Designing a minibinder against cofilin from Chytridiomycetes

Target sequence: MTTFFHFKGCSCGVTVNDSAIEAYQELKIKKKFRFITFRLSQDFKEIQIDKTVEKGEYADFVSALPADDCRYAVFDFAYDFPGSEVQRTKILFYVWSPDGAKIKQKMLYAASKDALRKKLDGTYTEIQCTDSSEVSYETVLEKVLRATS

Starting binder sequence: QEEEIIEFLEEFDIEEFARYPNYRKGMLDFIKKQINRSKNKENKKRLKKILKRAKRVIKRIEREREREREREQ

Co-folded model of the target and the binder:
């Protein structure tokens, strides 16, 4: 059995497509997108944009996560903070790894996460989720409030 | 399911994967997650063996890289 992947000549492993980094900056700085999903290329050498969504609610984001495949995502998460009339926003980084995804994909997404995360500066916290309960607005809000206070 | 995951990890080329610094923590975290989710004593034992081997491989590779840097000075 030769190598598991074709990483010959690659010093760091997976790369991040420049368009994915540019889209993130448009979400972060220009607020152009409400959320972005990312995927690994079929040969697992590159992280690419999957979807960019300018307007959508949290439920639209949850619906965009496939039951049988992994994704990374960023969401510009808006929430109410007690004692404030103005909603706060935090950019959250998600690792979506559902039980229905292939084992190889789950491992590769777990392993490739840091390559993407270090290109996505300014994310508030990381959400690891495997089902709709773990990614639900209420569950994520609890984690955000716990980290804020 | 769990047996398929363990068989995948037992055949997995940890040495090749661990050469890439970006993958080391994520690989260990994946294995730890499987240990925590398992309800079968024997399967936990197999997963803990895999985790130990992965940690040893990573430590050896990190030492080899440190020795190479020292020789280049």
């Amino acid at each position: 059995m030769t190598t598991f992947f074709h990483f010959k000549g690659c010093s760091c492993g997976v790369t991040v497509n420049d368009s994915a980094i540019e889209a993130y900056q448009e979400l972060k700085i220009k607020k152009k997108f409400r959320f972005i999903t990312f995927r690994l290329s079929q040969d697992f050498k590159e992280i690419q944009i999957d979807k960019t969504v300018e307007k959508g609610e949290y439920a639209d984001f949850v619906s965009a996560l496939p039951a049988d495949d992994c994704r990374y995502a960023v969401f510009d998460f808006a929430y109410d903070f007690p004692g404030s009339e103005v909603q706060r926003t935090k950019i959250l980084f998600y690792v979506w790894s559902p039980d229905g995804a292939k084992i190889k994909q789950k491992m590769l997404y777990a392993a490739s996460k840091d390559a993407l995360r270090k290109k996505l500066d300014g994310t508030y916290t990381e959400i690891q989720c495997t089902d709709s309960s773990e990614v639900s607005y209420e569950t994520v809000l609890e984690k955000v409030l716990r980290a804020t206070s | 399911q769990e047996e398929e995951i363990i068989e995948f990890l037992e055949e997995f080329d940890i040495e090749e994967f661990a050469r890439y610094p970006n993958y080391r923590k994520g690989m260990l975290d994946f294995i730890k997650k499987q240990i925590n989710r398992s309800k079968n004593k024997e399967n936990k034992k197999r997963l803990k063996k895999i985790l130990k081997r992965a940690k040893r491989v990573i430590k050896r590779i990190e030492r080899e890289r440190e020795r190479e840097r020292e020789r280049e000075q």

All structures and changes in binding described here are computed predictions, not measurements.

1. What does L9R+Y23W do to the starting binder? Result: The pair is expected to hurt binding badly. Binder Y23 lies against target G13, V14, A111 and S112 and hydrogen-bonds to the V14 backbone, while binder L9 only grazes target M107. The candidate cannot be placed reliably on the target. Tryptophan lacks tyrosine's hydroxyl and arginine brings charge near a nonpolar surface, so either could be responsible.

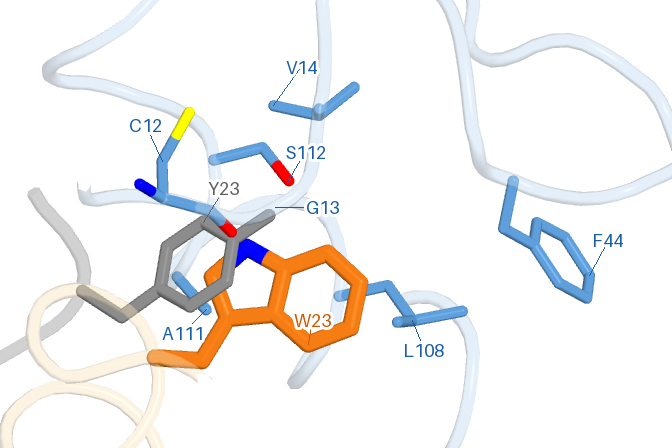
Y23W is shown near target G13, V14, A111 and S112, with the old side chain gray, the new one orange and target residues blue. Each close-up shows one of several predicted models, with close polar atoms joined by dashes; a bond that most other predictions lack is treated as absent in the text.

2. How does F8N+R37Y fare? Result: It is expected to hurt greatly, and no dependable binding arrangement emerges. In the parent sequence, F8 on the first helix meets target I103, K104 and M107, and binder R37 on the third helix forms a salt bridge with target D99. The mutations remove both a hydrophobic ring and a complementary charge, and their costs cannot be separated.

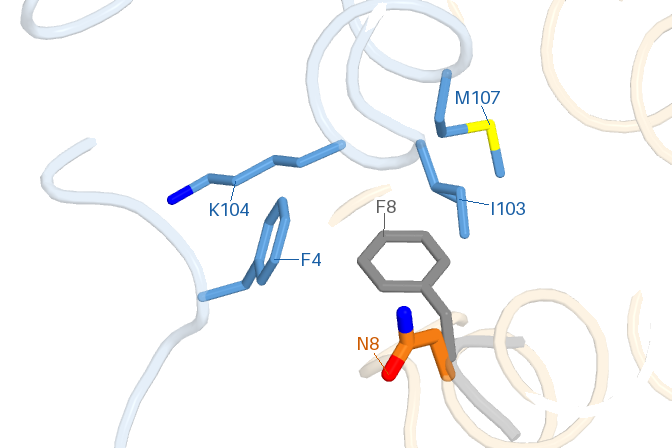
F8N is overlaid on the earlier pose beside target F4, I103, K104 and M107.

3. What follows from L9V+F30V+R37N? Result: Together these mutations are expected to hurt severely. Binder F30 normally covers target K106, M107 and A110, but the candidate's placement is uncertain. Valine may be too short to fill that space, although the lost charge at binder position 37 and the smaller residue at 9 could also matter.

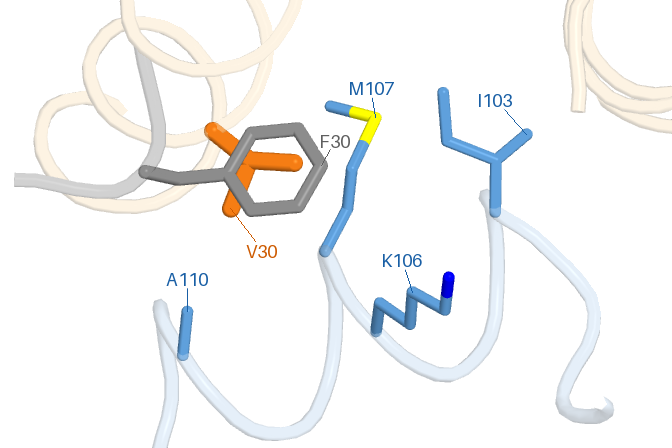
F30V appears with target I103, K106, M107 and A110.

4. How does F8I+R37M compare with the parent sequence? Result: This candidate is expected to hurt a great deal, and it has no convincing docked position. Isoleucine is hydrophobic, but its branched shape may not replace a flat ring against target I103, K104 and M107. Methionine, meanwhile, cannot form the salt bridge to target D99.

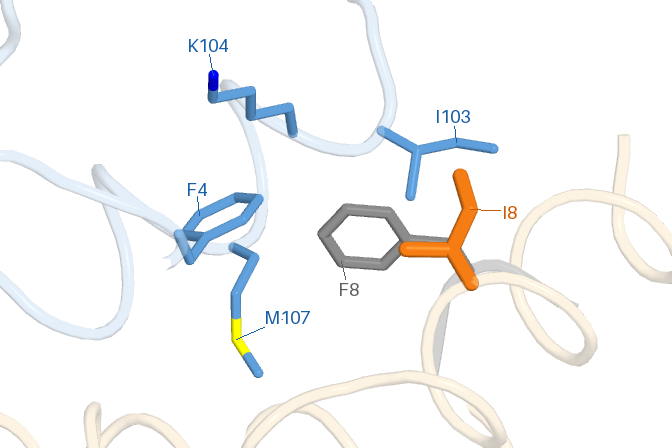
F8I is laid onto the earlier pose near target F4, I103, K104 and M107.

5. What is the effect of Y20W alone? Result: The mutation is expected to hurt. Y20, in a binder loop, rests against target G13. Tryptophan reaches target C10 and C12 as well, but the binder shifts. The larger ring may gain local contact at the expense of the overall fit.

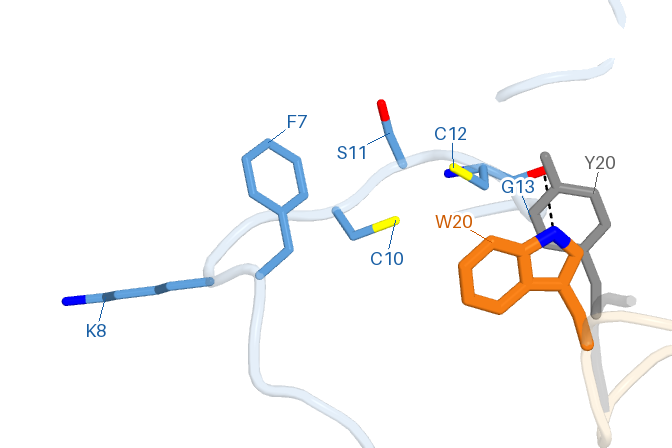
Y20W is shown beside target F7, C10, C12 and G13.

6. What happens with F8T+Y20W? Result: The combination is expected to hurt heavily, leaving no trustworthy model of the complex. Because Y20W alone is less damaging, the extra loss points to F8T. A small, polar threonine probably cannot cover target I103, K104 and M107 as phenylalanine does.

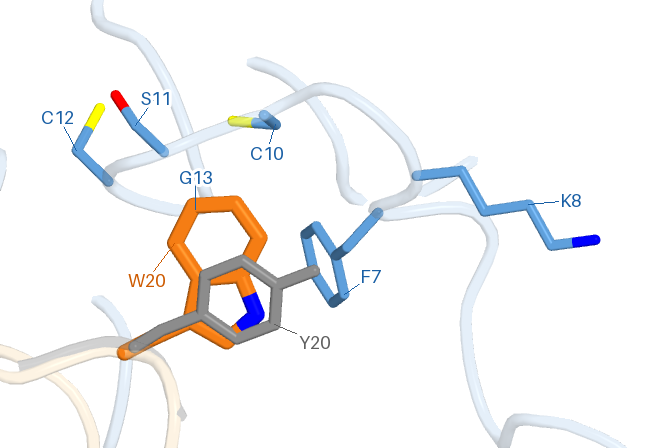
Y20W is superimposed on the earlier pose near target F7, C10, C12 and G13.

7. What does F12D do? Result: It is expected to hurt. F12, in a binder loop, leans on target M107, and with aspartate there the binder's position becomes unclear. A likely reason is that a short, charged side chain prefers water to a nonpolar methionine.

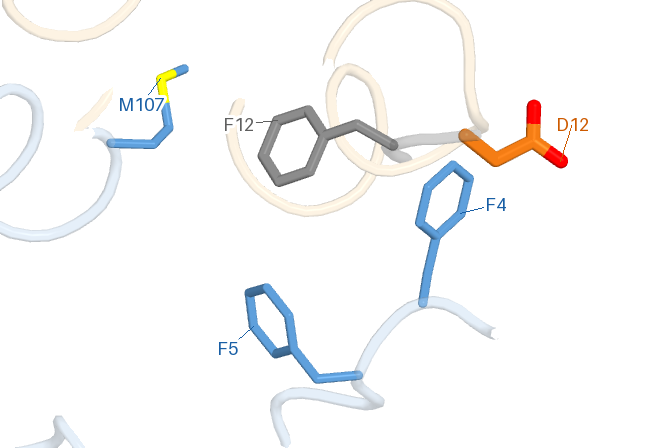
F12D appears beside target F4, F5 and M107.

8. How does I6A+K33F fare? Result: This pair is expected to help, and the candidate becomes the parent sequence. K33 on the binder's third helix has no lasting target contact, whereas F33 settles against target Q128 and T130. Binder position 6 stays out of the interface. A ring can cover the carbon portions of polar side chains, which plausibly explains the gain, though neither mutation is tested alone.

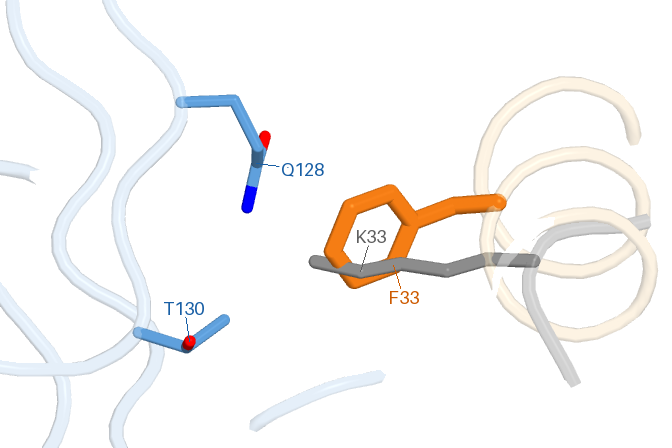
K33F is shown with target Q128 and T130.

9. What comes of adding I5T+N22Q+I50V? Result: The set is expected to help, and all three mutations carry forward. Binder T5 keeps the contact with target I103, and binder position 50 makes no steady contact in either form. In the parent sequence, N22 touches target C12 and hydrogen-bonds to its backbone, while Q22 only brushes target G13, V14, A111 and D114. Binder F30 gains target I103, but binder F17 loses target A111 and binder Y20 loses target F7. These mixed changes do not readily explain the improvement.

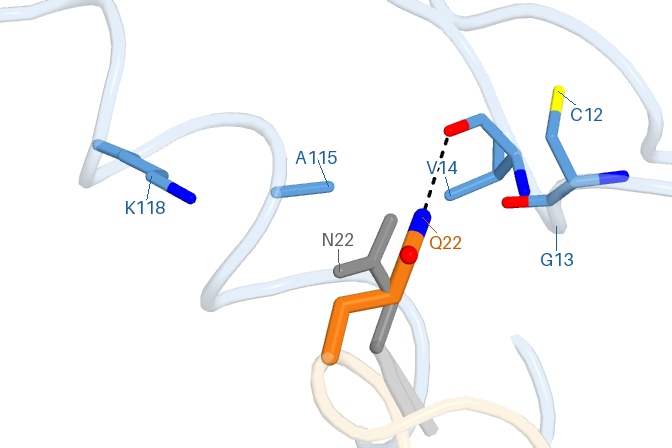
N22Q appears among target C12, G13, V14, A115 and K118.

10. What is the effect of Q22G+F30Y? Result: It is expected to hurt sharply. Binder Y30 retains target K106, M107 and A110 but loses I103, and binder G22 only skims target C12 and A111. The binder shifts, its T5 and Y20 leave target I103 and C12 respectively, and its Y23 loses the hydrogen bond to target V14. The added hydroxyl may fit poorly in a nonpolar site, and glycine may loosen the third helix.

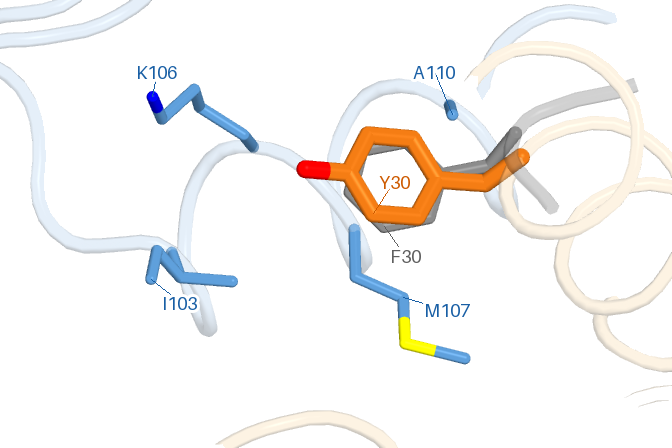
F30Y is drawn with target I103, K106, M107 and A110.

11. How does L9E+F12Y+Y20L compare? Result: These mutations are expected to hurt considerably. Binder E9 and L20 lose their predecessors' contacts with target M107 and C12, while binder Y12 touches target I103 as well as M107. In the shifted complex, binder F17 gains target M107 and binder R37 hydrogen-bonds to target T130. However, binder F8 leaves target K104 and M107, and binder T5 leaves target I103. The new contacts apparently cannot offset the loosened first helix and loop.

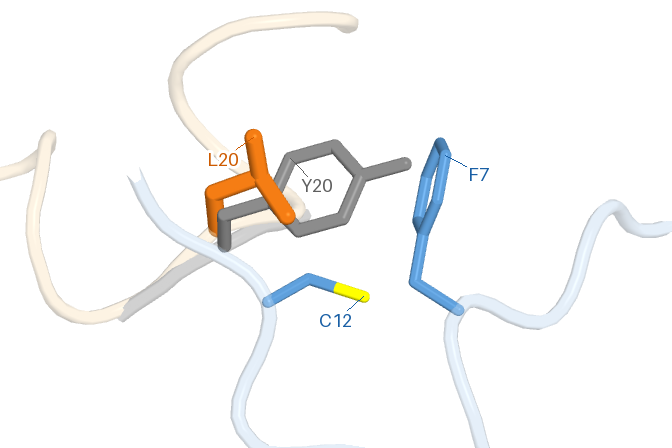
Y20L is shown near target F7 and C12, with the old binder laid onto the new pose.

12. What happens with L9M+Y20Q? Result: The candidate is expected to hurt. Binder M9 grazes target M107 much as leucine does. Binder Q20 meets target S11 in place of C12, and binder F17 regains target A111. Losing the ring at position 20 seems the likelier cause, but the pairing leaves that open.

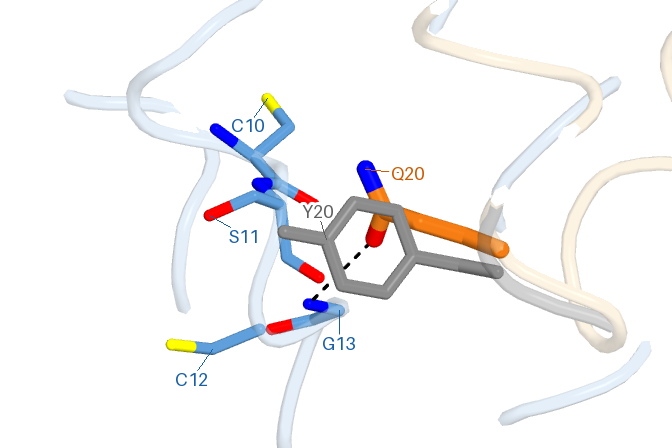
Y20Q appears beside target C10, S11, C12 and G13.

13. What follows from F8L+F17I? Result: This pair is expected to hurt badly. Binder L8 holds target I103 but loses K104 and M107, while I17 on the binder's second helix still meets target L108. The binder moves, so that its L9 replaces T5 against target I103 and its F12 reaches target K104. Smaller aliphatic side chains seem unable to preserve the fit that the rings provide.

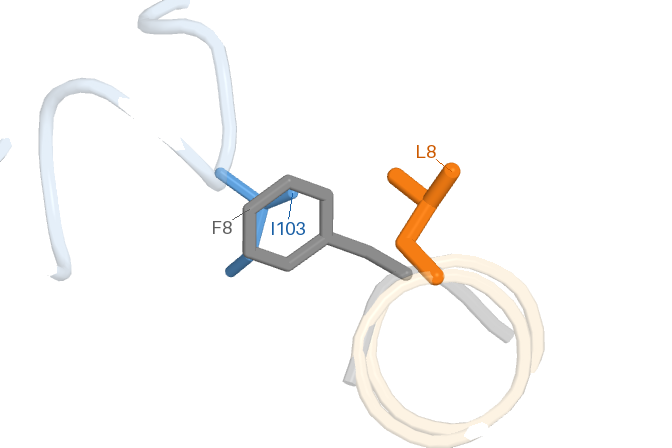
F8L is shown by target I103, with the old binder superimposed on the new pose.

14. How does F8L+M27V fare? Result: It too is expected to hurt greatly. Binder L8 again keeps only target I103, and binder V27 stays against target M107. The binder's L9, F12 and F17 find new contacts as it shifts, but its T5 and Y20 lose theirs and its Y23 no longer hydrogen-bonds to target V14. The similar rearrangement in both F8L candidates suggests a shared cause, without clearing M27V.

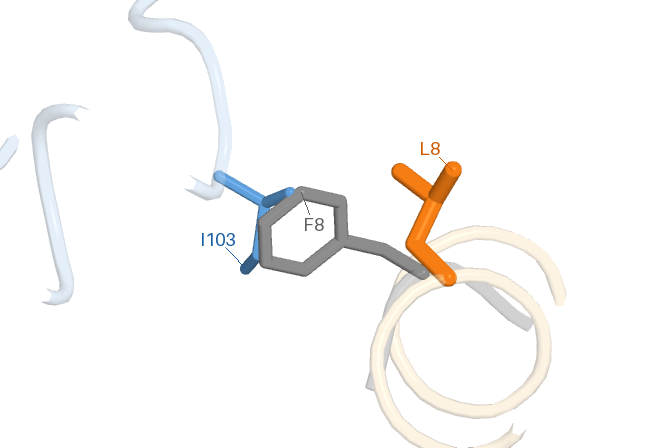
F8L appears next to target I103, with the old binder overlaid on the new pose.

15. What does M27F do? Result: This single mutation is expected to help and joins the parent sequence. Position 27 on the binder's third helix contacts target M107 before and after. Elsewhere, binder F17 recovers target A111, and binder Y20 again touches target F7 and hydrogen-bonds to its backbone. A broad, rigid ring may fill the space beside target M107 better and so steady its neighbours.

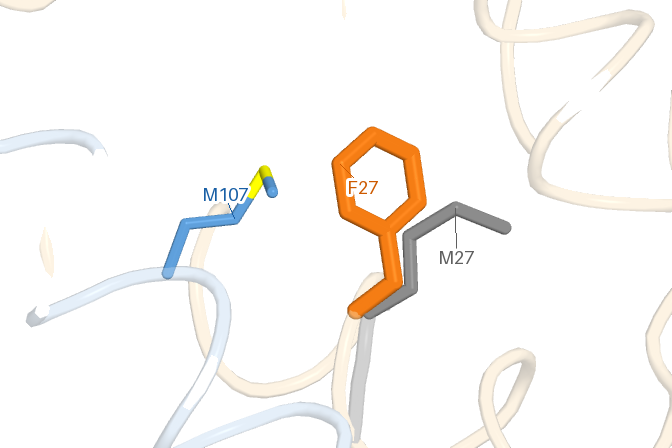
M27F is shown with target M107.

16. What is the effect of Y23I+F30Y? Result: The two are expected to hurt severely, and the candidate cannot be docked with confidence. In the parent sequence, Y23 nestles among target F5, F7, G13, V14, A111 and S112. Isoleucine has neither its ring nor a hydroxyl to offer the target V14 backbone. F30Y, also present in an earlier setback, may add to the damage near target I103 and M107.

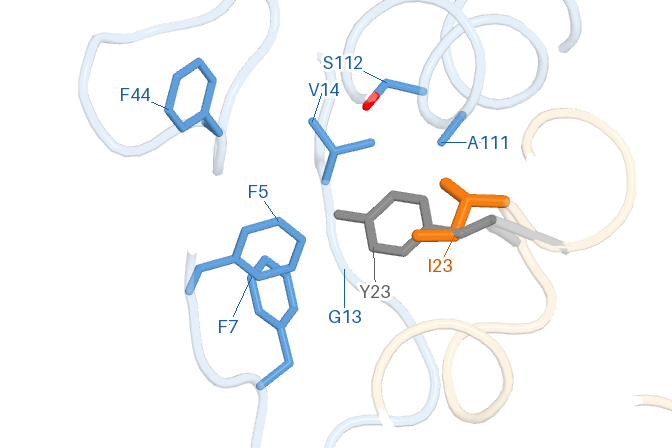
Y23I is laid onto the earlier pose among target F5, F7, G13, V14, A111 and S112.

17. What comes of E2D+K49E+E70R? Result: Binding is expected to stay about the same, so the parent sequence is kept. These positions on the binder's first and fourth helices make no lasting target contact before or after. Binder Y20 loses its hydrogen bond to target F7 and binder Y23 loses target G13 and S112, suggesting that those particular contacts are not decisive.

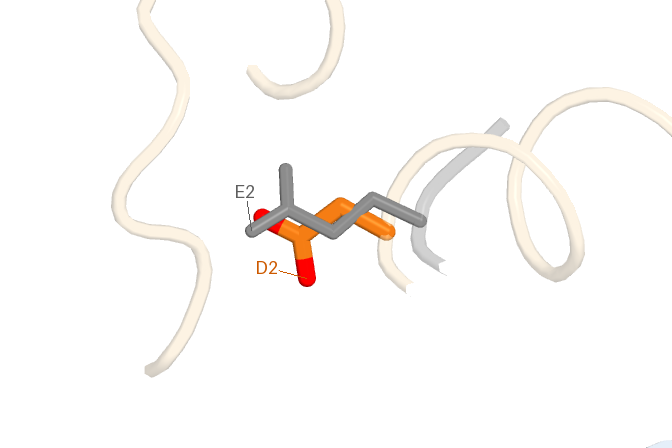
E2D is shown with no target residue close enough to draw.

18. How does F8M+F12D compare? Result: It is expected to hurt heavily. Binder F8 spans target F4, I103, K104 and M107, whereas M8 keeps only target I103, and binder D12 leaves target M107. Binder Y20 and Q22 also lose their hydrogen bonds to target F7 and V14. Binder L9 gains target M107 and binder D13 forms a salt bridge with target K104, but these seem poor substitutes for the aromatic contacts.

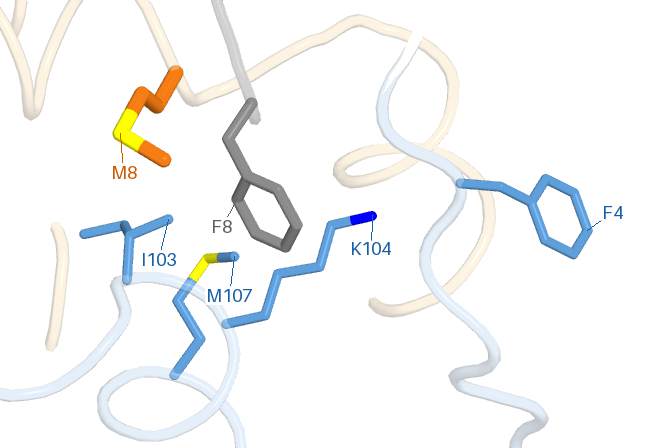
F8M appears with target F4, I103, K104 and M107.

19. What does E72N do? Result: It is expected to make little difference and is not carried forward. Neither side chain engages the target from the end of the binder's fourth helix, which probably explains why removing the charge matters so little.

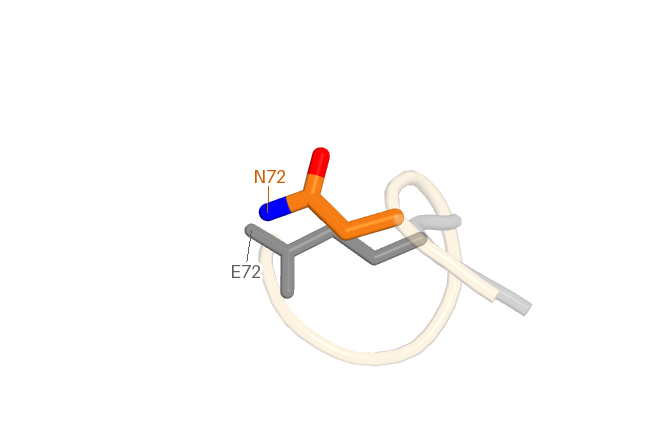
E72N is shown with no target residue near enough to include.

The best design is candidate 15, which carries I5T+I6A+N22Q+M27F+K33F+I50V. It has a confidently modelled interface and is predicted to bind far better than the starting binder.

Final binder sequence: QEEETAEFLEEFDIEEFARYPQYRKGFLDFIKFQINRSKNKENKKRLKKVLKRAKRVIKRIEREREREREREQ

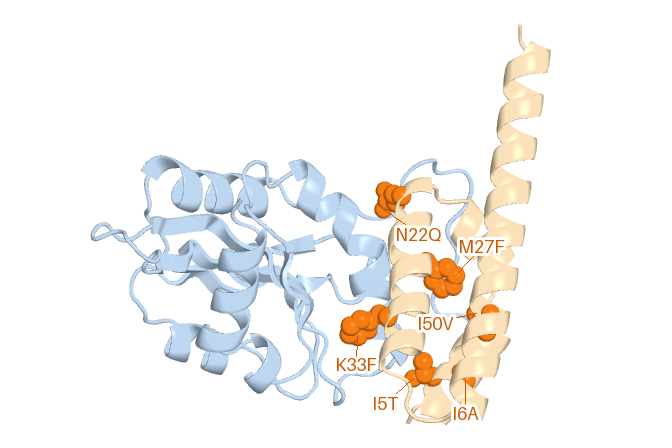
The final complex shows the target in pale blue and the binder in pale orange, with side chains that differ from the start as orange spheres.

The predictions favor a cluster of aromatic side chains around the target helix that includes I103, M107 and A111. Phenylalanines at binder positions 8, 12, 27 and 30 surround target M107, and binder F17 covers target F5, L108 and A111. Single mutations support phenylalanine at 12 and 27. Every candidate that replaces binder F8 or F30 fares much worse, though always with other mutations present.

Beside this cluster, the predictions favor tyrosines at binder positions 20 and 23, which lie against the target's N-terminal loop and hydrogen-bond to its backbone, with binder Q22 also bonding to target V14. At the other edge, the favored design sets the ring of binder F33 against target Q128 and T130, and the positive charge of binder R37 against target D99. Threonine suffices at binder position 5 to touch target I103.

The predictions argue against aspartate at binder position 12 and tryptophan at 20 and, less directly, against smaller or more polar replacements for the central rings. The charge changes tried away from the interface offer no predicted gain.